# Variant notebook: an antibody Fv against a Nudix hydrolase domain

Target, a Nudix hydrolase domain-containing protein from Streptomyces (possibly one domain of it): MVVCHDRQGRILVHRRAEQVPRFPGHYEVGVGGALGVGESYEQAASRELDEELGVSAAVRFRFKFLNRSGLSPHWLGVCDAVVPRAGMPNSNEVAWHGWLSESDLPRILREWTFTPDSPEILDRYFARRADGTSAQ

Starting antibody Fv, heavy-chain and light-chain variable domains: VH: QVQLQESGPGLVKPSETLSLTCTVSGGSISDYEWSWVRQPPGKGLEWIGYINFIESTKYNPSLKSRLTISVDMSKSQFSLTLSSATAADTAVYYCARRDARTLRGGFDYWGQGTLVTVSS VL: DIVMTQSPLSLPVTPGEPASISCRSSQSVLNSLGKNILAWYLQKPGQSPQLLIYLASNRASGVPDRFSGSGSGTDFTLKISRVEAEDVGVYYCMQSFSGPFTFGQGTRLEIK

Predicted structure:
């Protein structure tokens, strides 16, 4: 999955449409999808940016962890990228999207109905970014 | 206690822009979807569109080409503009809110409504 | 767009008697979590609409228990177990399952 930033450092959040088969009407961070056969996390992230947002951007692998969401445990790779805001396409699967400042995120993650893995992904993301030196 | 109040000109000339503001008092503008809904005299309700506090919008496709909804967090206001007004835009205009945190509620608070007449 | 069709459009009722209003959607408003994304509103004469029911069957805060909602998928019913004079007005169903959000035509409830 890819944590997307605009040039002001705001983070992409979107709401899933009510008609989708999983987590309808839930908020989630960034864009994501399954890893393809023989695909690296960076290759998957670049493909997801193109498929979901219609953009090409430099992606950076940050970490992976064992995601224990309610369906089944699986390894989740987390990348980030800086993308233009105007790159978010309309989709039948997205009810709306927005760019959140980092200062709003902790409250909104607690108070809004997000997918079960979103708070953990962001907690891990910010913890590793605060270390700073690992991103080189 | 939350209150919503519509304001703006009651008369608009054809081809001009219809502009309305909803002022929210007694509560936070955050954590809600803020909608405009209209009702032509003697007729039913039509949803126009919404905005939230992070300025994400969704518009009724029938109006999208003429429609802008905006929010001013510092004034606790959100606004509607509808360009190229016609007689078909004559209606009572309501602002209303929906709790974004619960995801699936209806419009739980409505303004009093303001009549806008589009006439030469 | 999802078309919402109400019946009857006019409903004269004797006070103290039950009333029932039907709402049918052109496609299902039931999501994969089993929630029907449907609301009911009452617009009393000269007033703004007020929320009665959300998620097809949940009463909004302050709504009397004589109001109940039922149904699923495409067929929904609002019932008033014992109509009172204050219940006069126009009743609307609304879906917010898919944009644009759409209302039924309204049902005018009047006292005989």
């Amino acid at each position: 999955m890819v944590v997307c930033h605009d040039r002001q450092g705001r983070i992409l959040v979107h709401r899933r449409a009510e008609q989708v088969p999983r987590f309808p009407g839930h908020y989630e961070v960034g864009v994501g999808g399954a890893l393809g056969v023989g695909e690296s996390y960076e290759q998957a992230a670049s493909r997801e940016l193109d498929e979901e947002l219609g953009v090409s951007a430099a992606v950076r692998f940050r970490f992976k962890f064992l995601n224990r969401s309610g369906l089944s445990p699986h390894w989740l790779g987390v990348c980030d990228a800086v993308v233009p805001r105007a790159g978010m396409p309309n989709s039948n699967e997205v009810a709306w999207h927005g760019w959140l400042s980092e200062s709003d995120l902790p409250r909104i993650l607690r108070e809004w109905t997000f997918t079960p893995d979103s708070p953990e992904i962001l907690d891990r993301y910010f913890a590793r970014r605060a270390d700073g030196t690992s991103a080189q | 206690q939350v209150q919503l109040q519509e304001s703006g000109p009651g008369l608009v000339k054809p081809s001009e822009t219809l502009s309305l503001t909803c002022t929210v008092s007694g509560g936070s503008i955050s954590d809600y979807e803020w909608s405009w809904v209209r009702q032509p005299p003697g007729k039913g309700l039509e949803w126009i569109g919404y905005i939230n506090f992070i300025e994400s919008t969704k518009y009724n496709p029938s109006l999208k080409s003429r429609l802008t909804i905006s929010v001013d967090m510092s004034k606790s206001q959100f606004s509607l503009t509808l360009s190229s007004a016609t007689a078909a835009d004559t209606a009572v205009y309501y602002c209303a809110r929906r709790d974004a945190r619960t995801l699936r509620g209806g419009f739980d608070y409505w303004g009093q409504g303001t009549l806008v007449t589009v006439s030469s | 767009d999802i078309v919402m069709t109400q019946s009857p459009l006019s409903l004269p009722v004797t006070p103290g008697e039950p009333a029932s209003i039907s709402c049918r959607s052109s496609q299902s408003v039931l999501n994969s979590l089993g929630k029907n994304i449907l609301a009911w509103y009452l617009q009393k004469p000269g007033q703004s609409p007020q929320l009665l029911i959300y998620l097809a069957s949940n009463r909004a805060s302050g709504v009397p228990d004589r109001f109940s909602g039922s149904g699923s998928g495409t067929d929904f019913t609002l019932k008033i177990s014992r109509v009172e004079a204050e219940d006069v007005g126009v009743y609307y169903c609304m879906q917010s399952f898919s944009g644009p959000f759409t209302f039924g035509q309204g049902t005018r409830l009047e006292i005989k």

Residues are numbered sequentially along each chain shown. The structures and binding changes described here are model predictions, not laboratory observations.

## The site

The modelled epitope mixes charge with aromatic surface. Target Arg15, Glu18, Asp104, Arg107 and Glu111 supply the charges; target Tyr27, Trp96, Trp99 and Trp112 supply the rings. The loop from target Glu18 to Pro24 also offers backbone groups for hydrogen bonding.

In the starting pose the heavy-chain covers the tryptophans and the arginines. Heavy-chain Asp31 forms a salt bridge with target Arg107, and heavy-chain Arg104 forms one with target Glu18. The light-chain sits over the Glu18 to Pro24 loop, mainly through Asn31, Ser32, Leu33 and Phe97. This design is the first incumbent.

## CDR-H1 and CDR-H2, with CDR-L3

The first variant joins heavy-chain D31R to light-chain F97Y. It is predicted to impair binding, so the incumbent stays. Heavy-chain Asp31, in CDR-H1, pairs with target Arg107 and hydrogen-bonds to target Trp112, although target Glu111 lies close enough to repel it. Light-chain Phe97, in CDR-L3, rests against target Glu18 and Gln19. The model finds no trustworthy placement for either new side chain. Arginine at 31 would probably repel target Arg107, but the pair of edits leaves the blame unassigned.

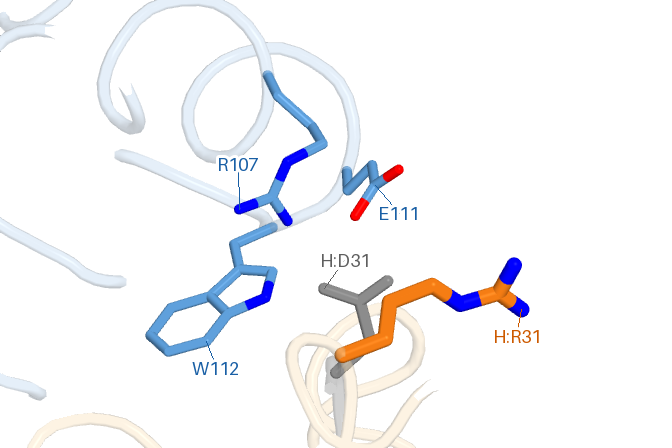
Heavy-chain D31R near target Arg107, Glu111 and Trp112, with the old side chain in gray, the new one in orange and the target's residues in blue. In every panel, a dashed line is a polar contact in that particular model; the text goes by what most predictions agree on, which may be fewer bonds.

The next variant carries heavy-chain F53Y and light-chain G99D. Predicted binding is improved, and this becomes the incumbent. Heavy-chain Phe53, in CDR-H2, lies against target Ile108 and Trp112. Tyr53 keeps the tryptophan, gives up the isoleucine and gains a hydrogen bond to target Asp104. Light-chain Gly99 has no lasting contact, and Asp99 only grazes target Ala95, while neighbouring light-chain Ser98 picks up a hydrogen bond to target Gln19. The tyrosine's added polarity plausibly suits target Asp104, though the gain belongs to the pair.

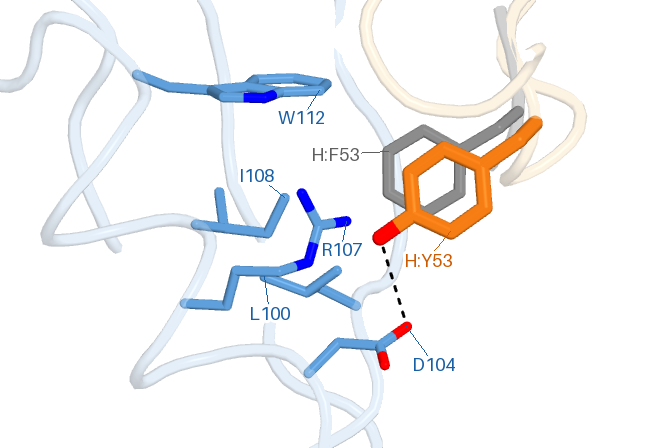
Heavy-chain F53Y, drawn with target Leu100, Asp104, Arg107, Ile108 and Trp112.

## CDR-H2, CDR-H3 and CDR-L1

Heavy-chain I54L and L103R come together in this variant, which is predicted to impair binding severely; neither is kept. In the incumbent, heavy-chain Ile54 nestles against target Trp96 and Gly98. Heavy-chain Leu103, in CDR-H3, touches target Arg15 and hydrogen-bonds to it through its own backbone. The variant yields no reliable pose to compare. One likely problem is that arginine at 103 brings positive charge towards target Arg15, but the share due to I54L is unknown.

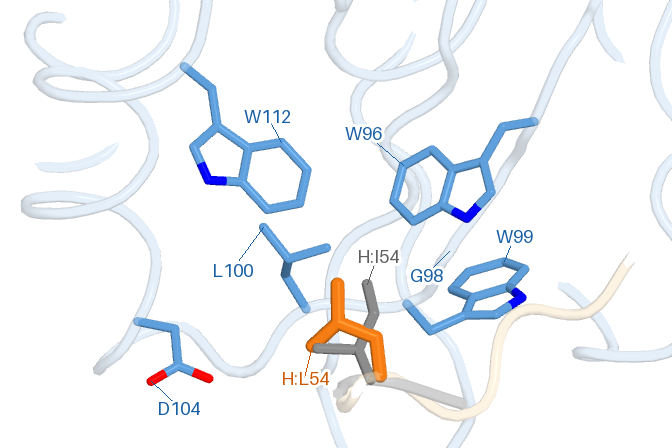
Heavy-chain I54L, drawn with target Trp96, Gly98, Trp99, Leu100, Asp104 and Trp112.

Heavy-chain L103S is next paired with light-chain S32W. Predicted affinity falls steeply, and the incumbent is unchanged. Light-chain Ser32, in CDR-L1, is a small residue whose side chain hydrogen-bonds to the backbone of target Val20 and Pro21 while touching Pro21. Neither replacement is placed dependably. Tryptophan is far larger than serine and may not fit so close to the loop, but L103S could contribute too.

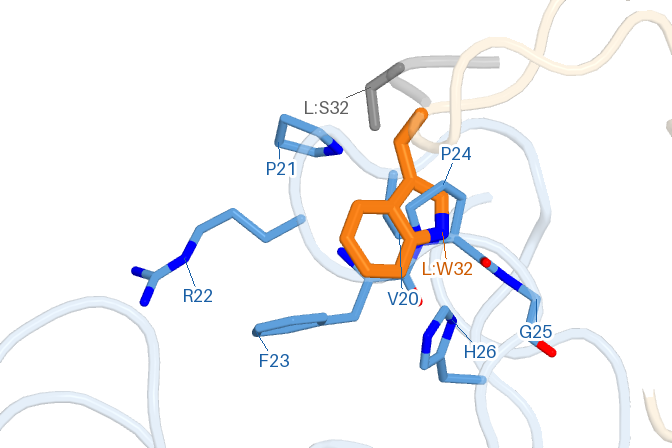
Light-chain S32W, laid onto the earlier design's pose, with target Val20, Pro21, Arg22, Phe23, Pro24, Gly25 and His26.

The following variant combines heavy-chain Y53M with R104T. It underperforms the incumbent in silico and is set aside. Met53 loses both the hydrogen bond to target Asp104 and the contact with target Trp112, settling against target Leu100 instead. Heavy-chain Arg104, in CDR-H3, had held target Glu18 in a salt bridge and hydrogen-bonded to the backbone of target Pro24; Thr104 makes only a marginal contact with target Arg15. The drop fits the loss of polar and charged partners, without showing which edit costs more.

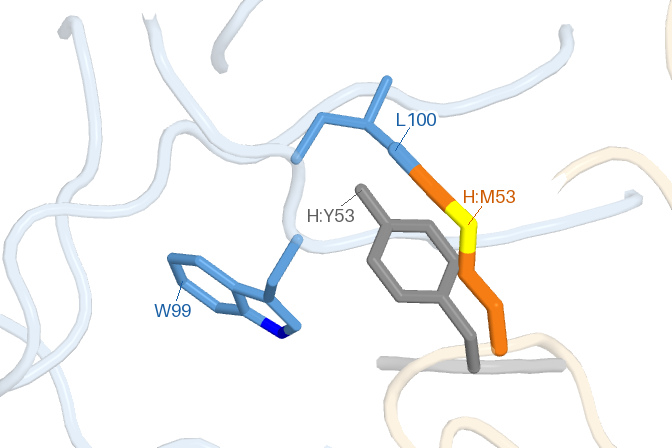
Heavy-chain Y53M, with the old binder laid onto the new pose, beside target Trp99 and Leu100.

## CDR-L1 and CDR-H3, with CDR-H2

Asparagine enters twice here, as heavy-chain L103N and light-chain S32N. Predicted binding is reduced, so both are dropped. Asn103 still touches target Arg15 and adds a side-chain hydrogen bond to the backbone of target Gly25. Asn32 keeps its hydrogen bond to the backbone of target Pro21 but loses the one to Val20. Elsewhere, heavy-chain Glu33 gains a salt bridge with target Arg15, and heavy-chain Tyr50 gains a hydrogen bond to the same residue. With more contacts gained than lost, the contacts do not explain the decline.

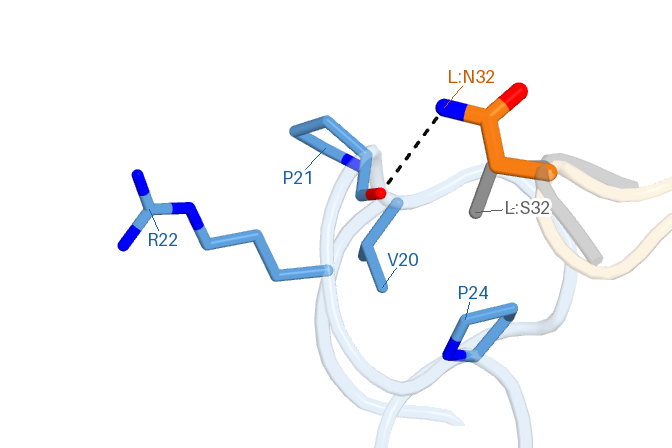
Light-chain S32N, drawn with target Val20, Pro21, Arg22 and Pro24.

Light-chain S32I is tested alone. It is predicted to impair binding severely, and Ser32 remains. The serine's hydrogen bonds to the backbone of target Val20 and Pro21 are what is at stake, and the model cannot position the isoleucine with any assurance. Isoleucine's side chain has no hydrogen-bonding group, which is a likely reason for the loss. With no second edit, the effect belongs to position 32.

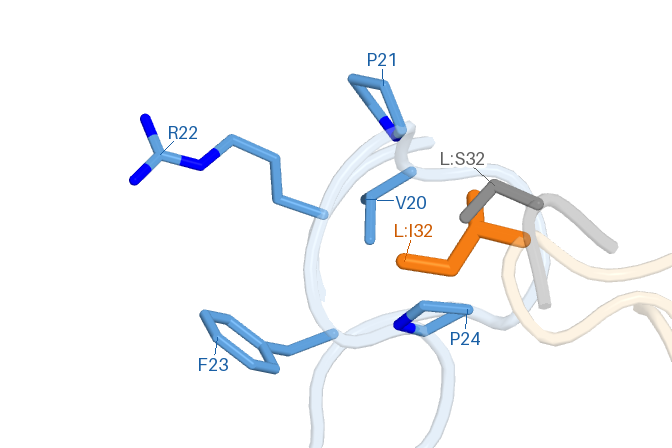
Light-chain S32I, laid onto the earlier design's pose, with target Val20, Pro21, Arg22, Phe23 and Pro24.

Heavy-chain Y50T and L103M form the next variant. It is predicted to bind less well than the incumbent, which stays in place. Heavy-chain Tyr50, in CDR-H2, lies against target Trp96; Thr50 has no lasting contact. Met103 trades target Arg15 for target Gly25 and His26. Hydrogen bonds also disappear from heavy-chain Asp31 to target Trp112, from Tyr53 to target Asp104, and from Lys58 to the backbone of target Ala95, although Asp31 now touches Trp112. Threonine has no ring to offer target Trp96, a plausible part of the cost, but the edits are not separated.

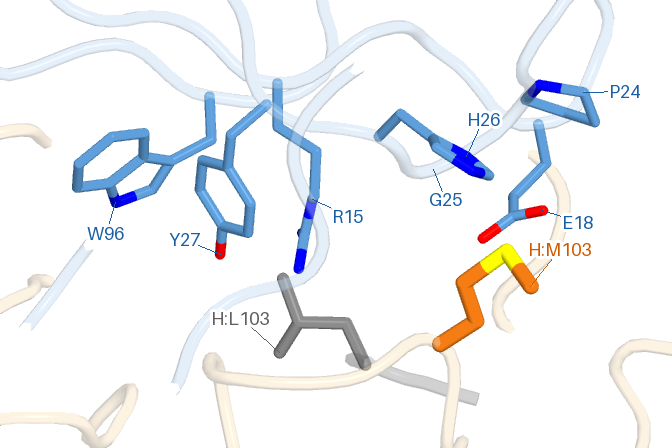
Heavy-chain L103M, drawn with target Arg15, Glu18, Pro24, Gly25, His26, Tyr27 and Trp96.

## CDR-H2 against the aromatic patch, with CDR-L3 and CDR-H3

Heavy-chain N52F stands alone. It outperforms the incumbent in silico and replaces it. Asn52 has only a faint contact with target Trp96, whereas Phe52 lies against target Tyr27, Trp96 and Trp112. Around it, heavy-chain Glu33 forms a salt bridge with target Arg15, Tyr50 hydrogen-bonds to Arg15, and Tyr53 reaches Trp96. In exchange, heavy-chain Ile54 leaves target Trp96 and Gly98, and Ala100 leaves Trp112. An aromatic side chain among aromatic target residues is the likely source of the gain.

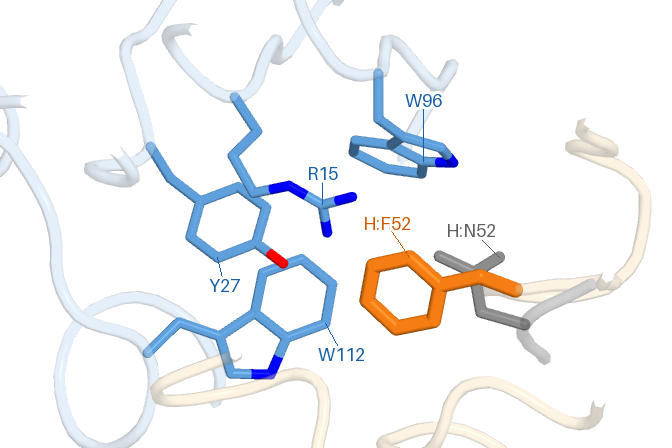
Heavy-chain N52F, drawn with target Arg15, Tyr27, Trp96 and Trp112.

Light-chain F97Y now appears by itself. Predicted binding is essentially unchanged, and the incumbent keeps Phe97. Tyr97 still rests against target Glu18 and Gln19, and its backbone gains a hydrogen bond to Gln19. Heavy-chain Tyr53 also touches target Ile108. The ring is common to both residues, which may be why the swap is neutral. This makes D31R the likelier culprit in the first variant, though the two backgrounds differ.

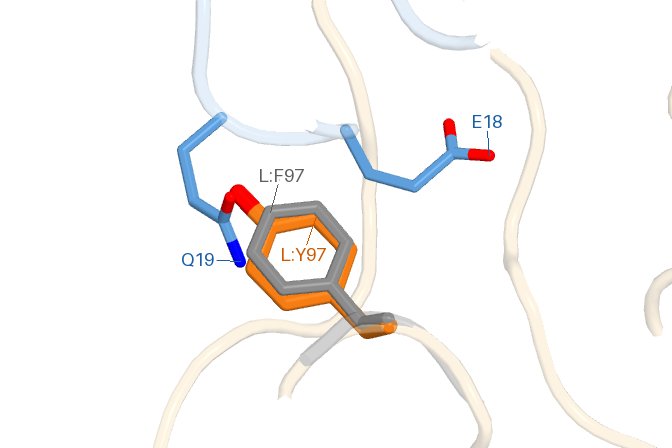
Light-chain F97Y, drawn with target Glu18 and Gln19.

Heavy-chain K58N and L103I arrive together. Predicted affinity rises, and the pair joins the incumbent. Lys58, in CDR-H2, hydrogen-bonds to target Asn90 and to the backbone of target Ala95; Asn58 keeps only the latter. Neither Leu103 in the current incumbent nor Ile103 holds a steady contact. Heavy-chain Arg104 gains contact with target Gly25, while heavy-chain Arg101 loses a backbone hydrogen bond to target Thr113. These changes do not account for the improvement, and neither edit can claim it.

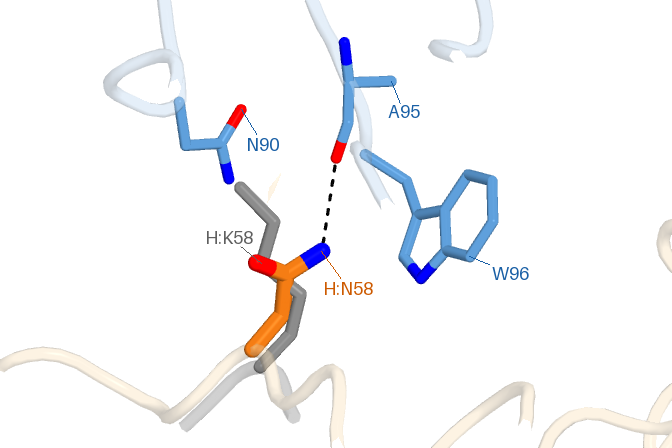
Heavy-chain K58N, drawn with target Asn90, Ala95 and Trp96.

Heavy-chain F52W is a single edit. It is predicted to impair binding severely, so Phe52 stays. Trp52 still lies against target Trp96 and Trp112 but loses target Tyr27. The larger ring system may simply be too big for a space that phenylalanine fills.

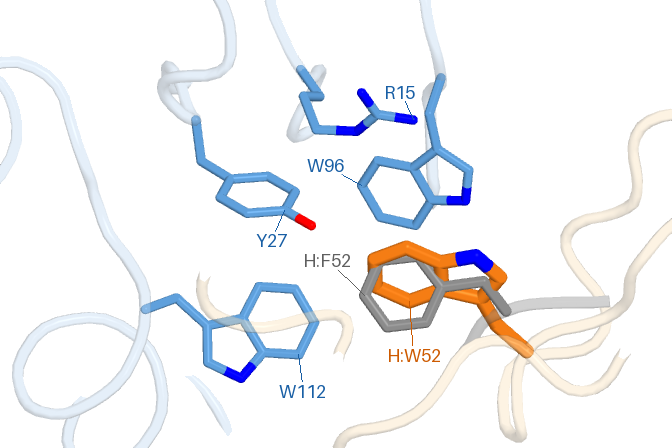
Heavy-chain F52W, drawn with target Arg15, Tyr27, Trp96 and Trp112.

## CDR-L1, CDR-H2, CDR-H1 and CDR-H3

Light-chain S32L is also tested alone. Predicted binding is sharply reduced, and serine is retained. The incumbent's Ser32 still hydrogen-bonds to the backbone of target Val20 and Pro21, but no dependable pose emerges for leucine. Like isoleucine, leucine has a bulkier side chain that cannot form those hydrogen bonds.

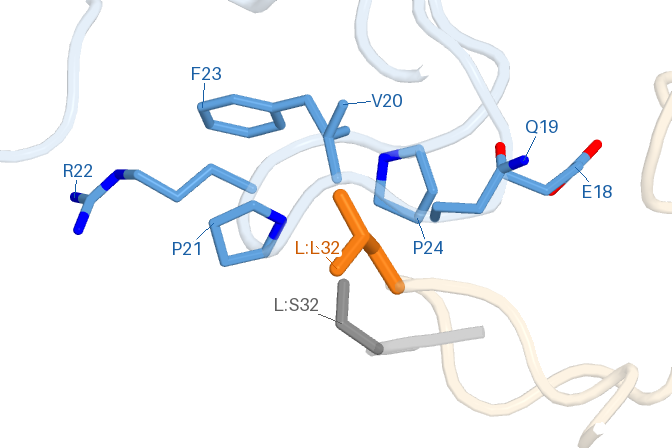
Light-chain S32L, laid onto the earlier design's pose, with target Glu18, Gln19, Val20, Pro21, Arg22, Phe23 and Pro24.

Heavy-chain Y50G removes a whole side chain. The variant underperforms in silico, leaving the incumbent as it was. Tyr50 hydrogen-bonds to target Arg15 and lies against target Trp96; Gly50 does neither. The salt bridge between heavy-chain Glu33 and target Arg15 also vanishes, as does heavy-chain Arg104's contact with target Gly25. Asn58 gains a hydrogen bond to target Asn90. Losing the tyrosine's ring and polar group plausibly outweighs that gain.

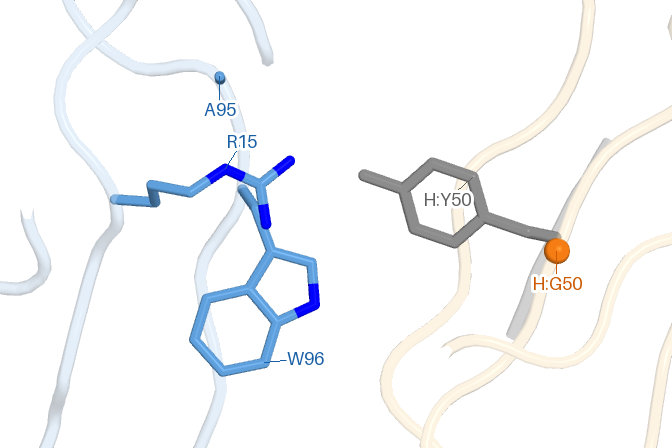
Heavy-chain Y50G, drawn with target Arg15, Ala95 and Trp96.

Heavy-chain D31V is combined with R104K. Predicted binding is reduced, and neither edit is carried forward. Val31 gives up the salt bridge with target Arg107 for a glancing contact. Lys104 loses the salt bridge with target Glu18 and sits against target Arg15, a residue of the same charge. Small gains appear elsewhere: Tyr53 touches target Ile108, and Asn58 hydrogen-bonds to target Asn90. The lost charge pairing offers a reasonable explanation, shared between the two edits.

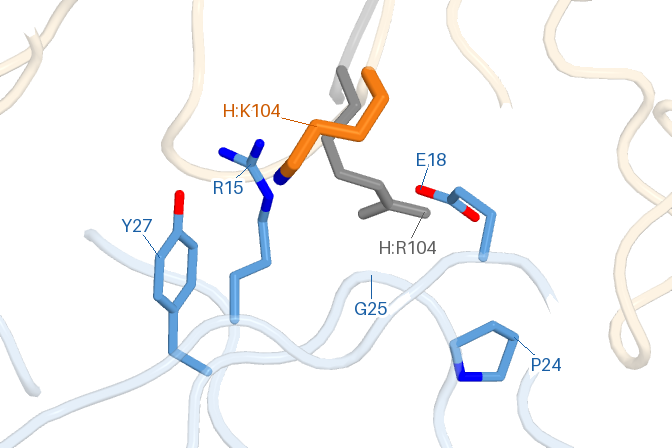
Heavy-chain R104K, drawn with target Arg15, Glu18, Pro24, Gly25 and Tyr27.

## The resulting design

The best design carries heavy-chain N52F, F53Y, K58N and L103I with light-chain G99D. Its predicted binding is far better than the starting design's, and its pose is modelled with confidence.

Final antibody Fv, heavy-chain and light-chain variable domains: VH: QVQLQESGPGLVKPSETLSLTCTVSGGSISDYEWSWVRQPPGKGLEWIGYIFYIESTNYNPSLKSRLTISVDMSKSQFSLTLSSATAADTAVYYCARRDARTIRGGFDYWGQGTLVTVSS VL: DIVMTQSPLSLPVTPGEPASISCRSSQSVLNSLGKNILAWYLQKPGQSPQLLIYLASNRASGVPDRFSGSGSGTDFTLKISRVEAEDVGVYYCMQSFSDPFTFGQGTRLEIK

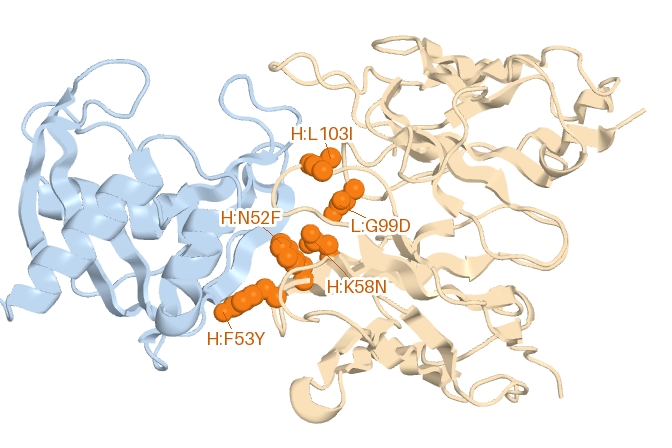
The whole final complex, with the target in pale blue, the binder in pale orange, and the side chains that differ from the start as orange spheres.

## What this target wants from a binder

The predictions favor an aromatic CDR-H2 over the target's tryptophans. Heavy-chain position 52 gives the clearest lesson: phenylalanine is preferred to both asparagine and the larger tryptophan. Tyrosine suits position 50, where glycine alone is worse and threonine is worse in company. Tyrosine also looks best at 53, though each comparison there includes a second edit.

Charge should match its partner. Heavy-chain Asp31 faces target Arg107, and heavy-chain Arg104 faces target Glu18. Every replacement tried at these positions lowers predicted binding, but always alongside another edit. Even lysine, which keeps the charge of Arg104, loses the salt bridge in the model.

Light-chain position 32 wants a small, polar serine beside the backbone of target Val20 and Pro21. Isoleucine and leucine are each strongly disfavored alone; tryptophan and asparagine also do worse, but in combination. Light-chain position 97 accepts phenylalanine or tyrosine.

Heavy-chain 103 is less settled. Isoleucine is accepted together with K58N, while arginine, serine, asparagine and methionine all appear in weaker pairs. The predictions therefore favor keeping the proven charge pairs, filling the aromatic patch without overfilling it, and avoiding greasy bulk at light-chain 32.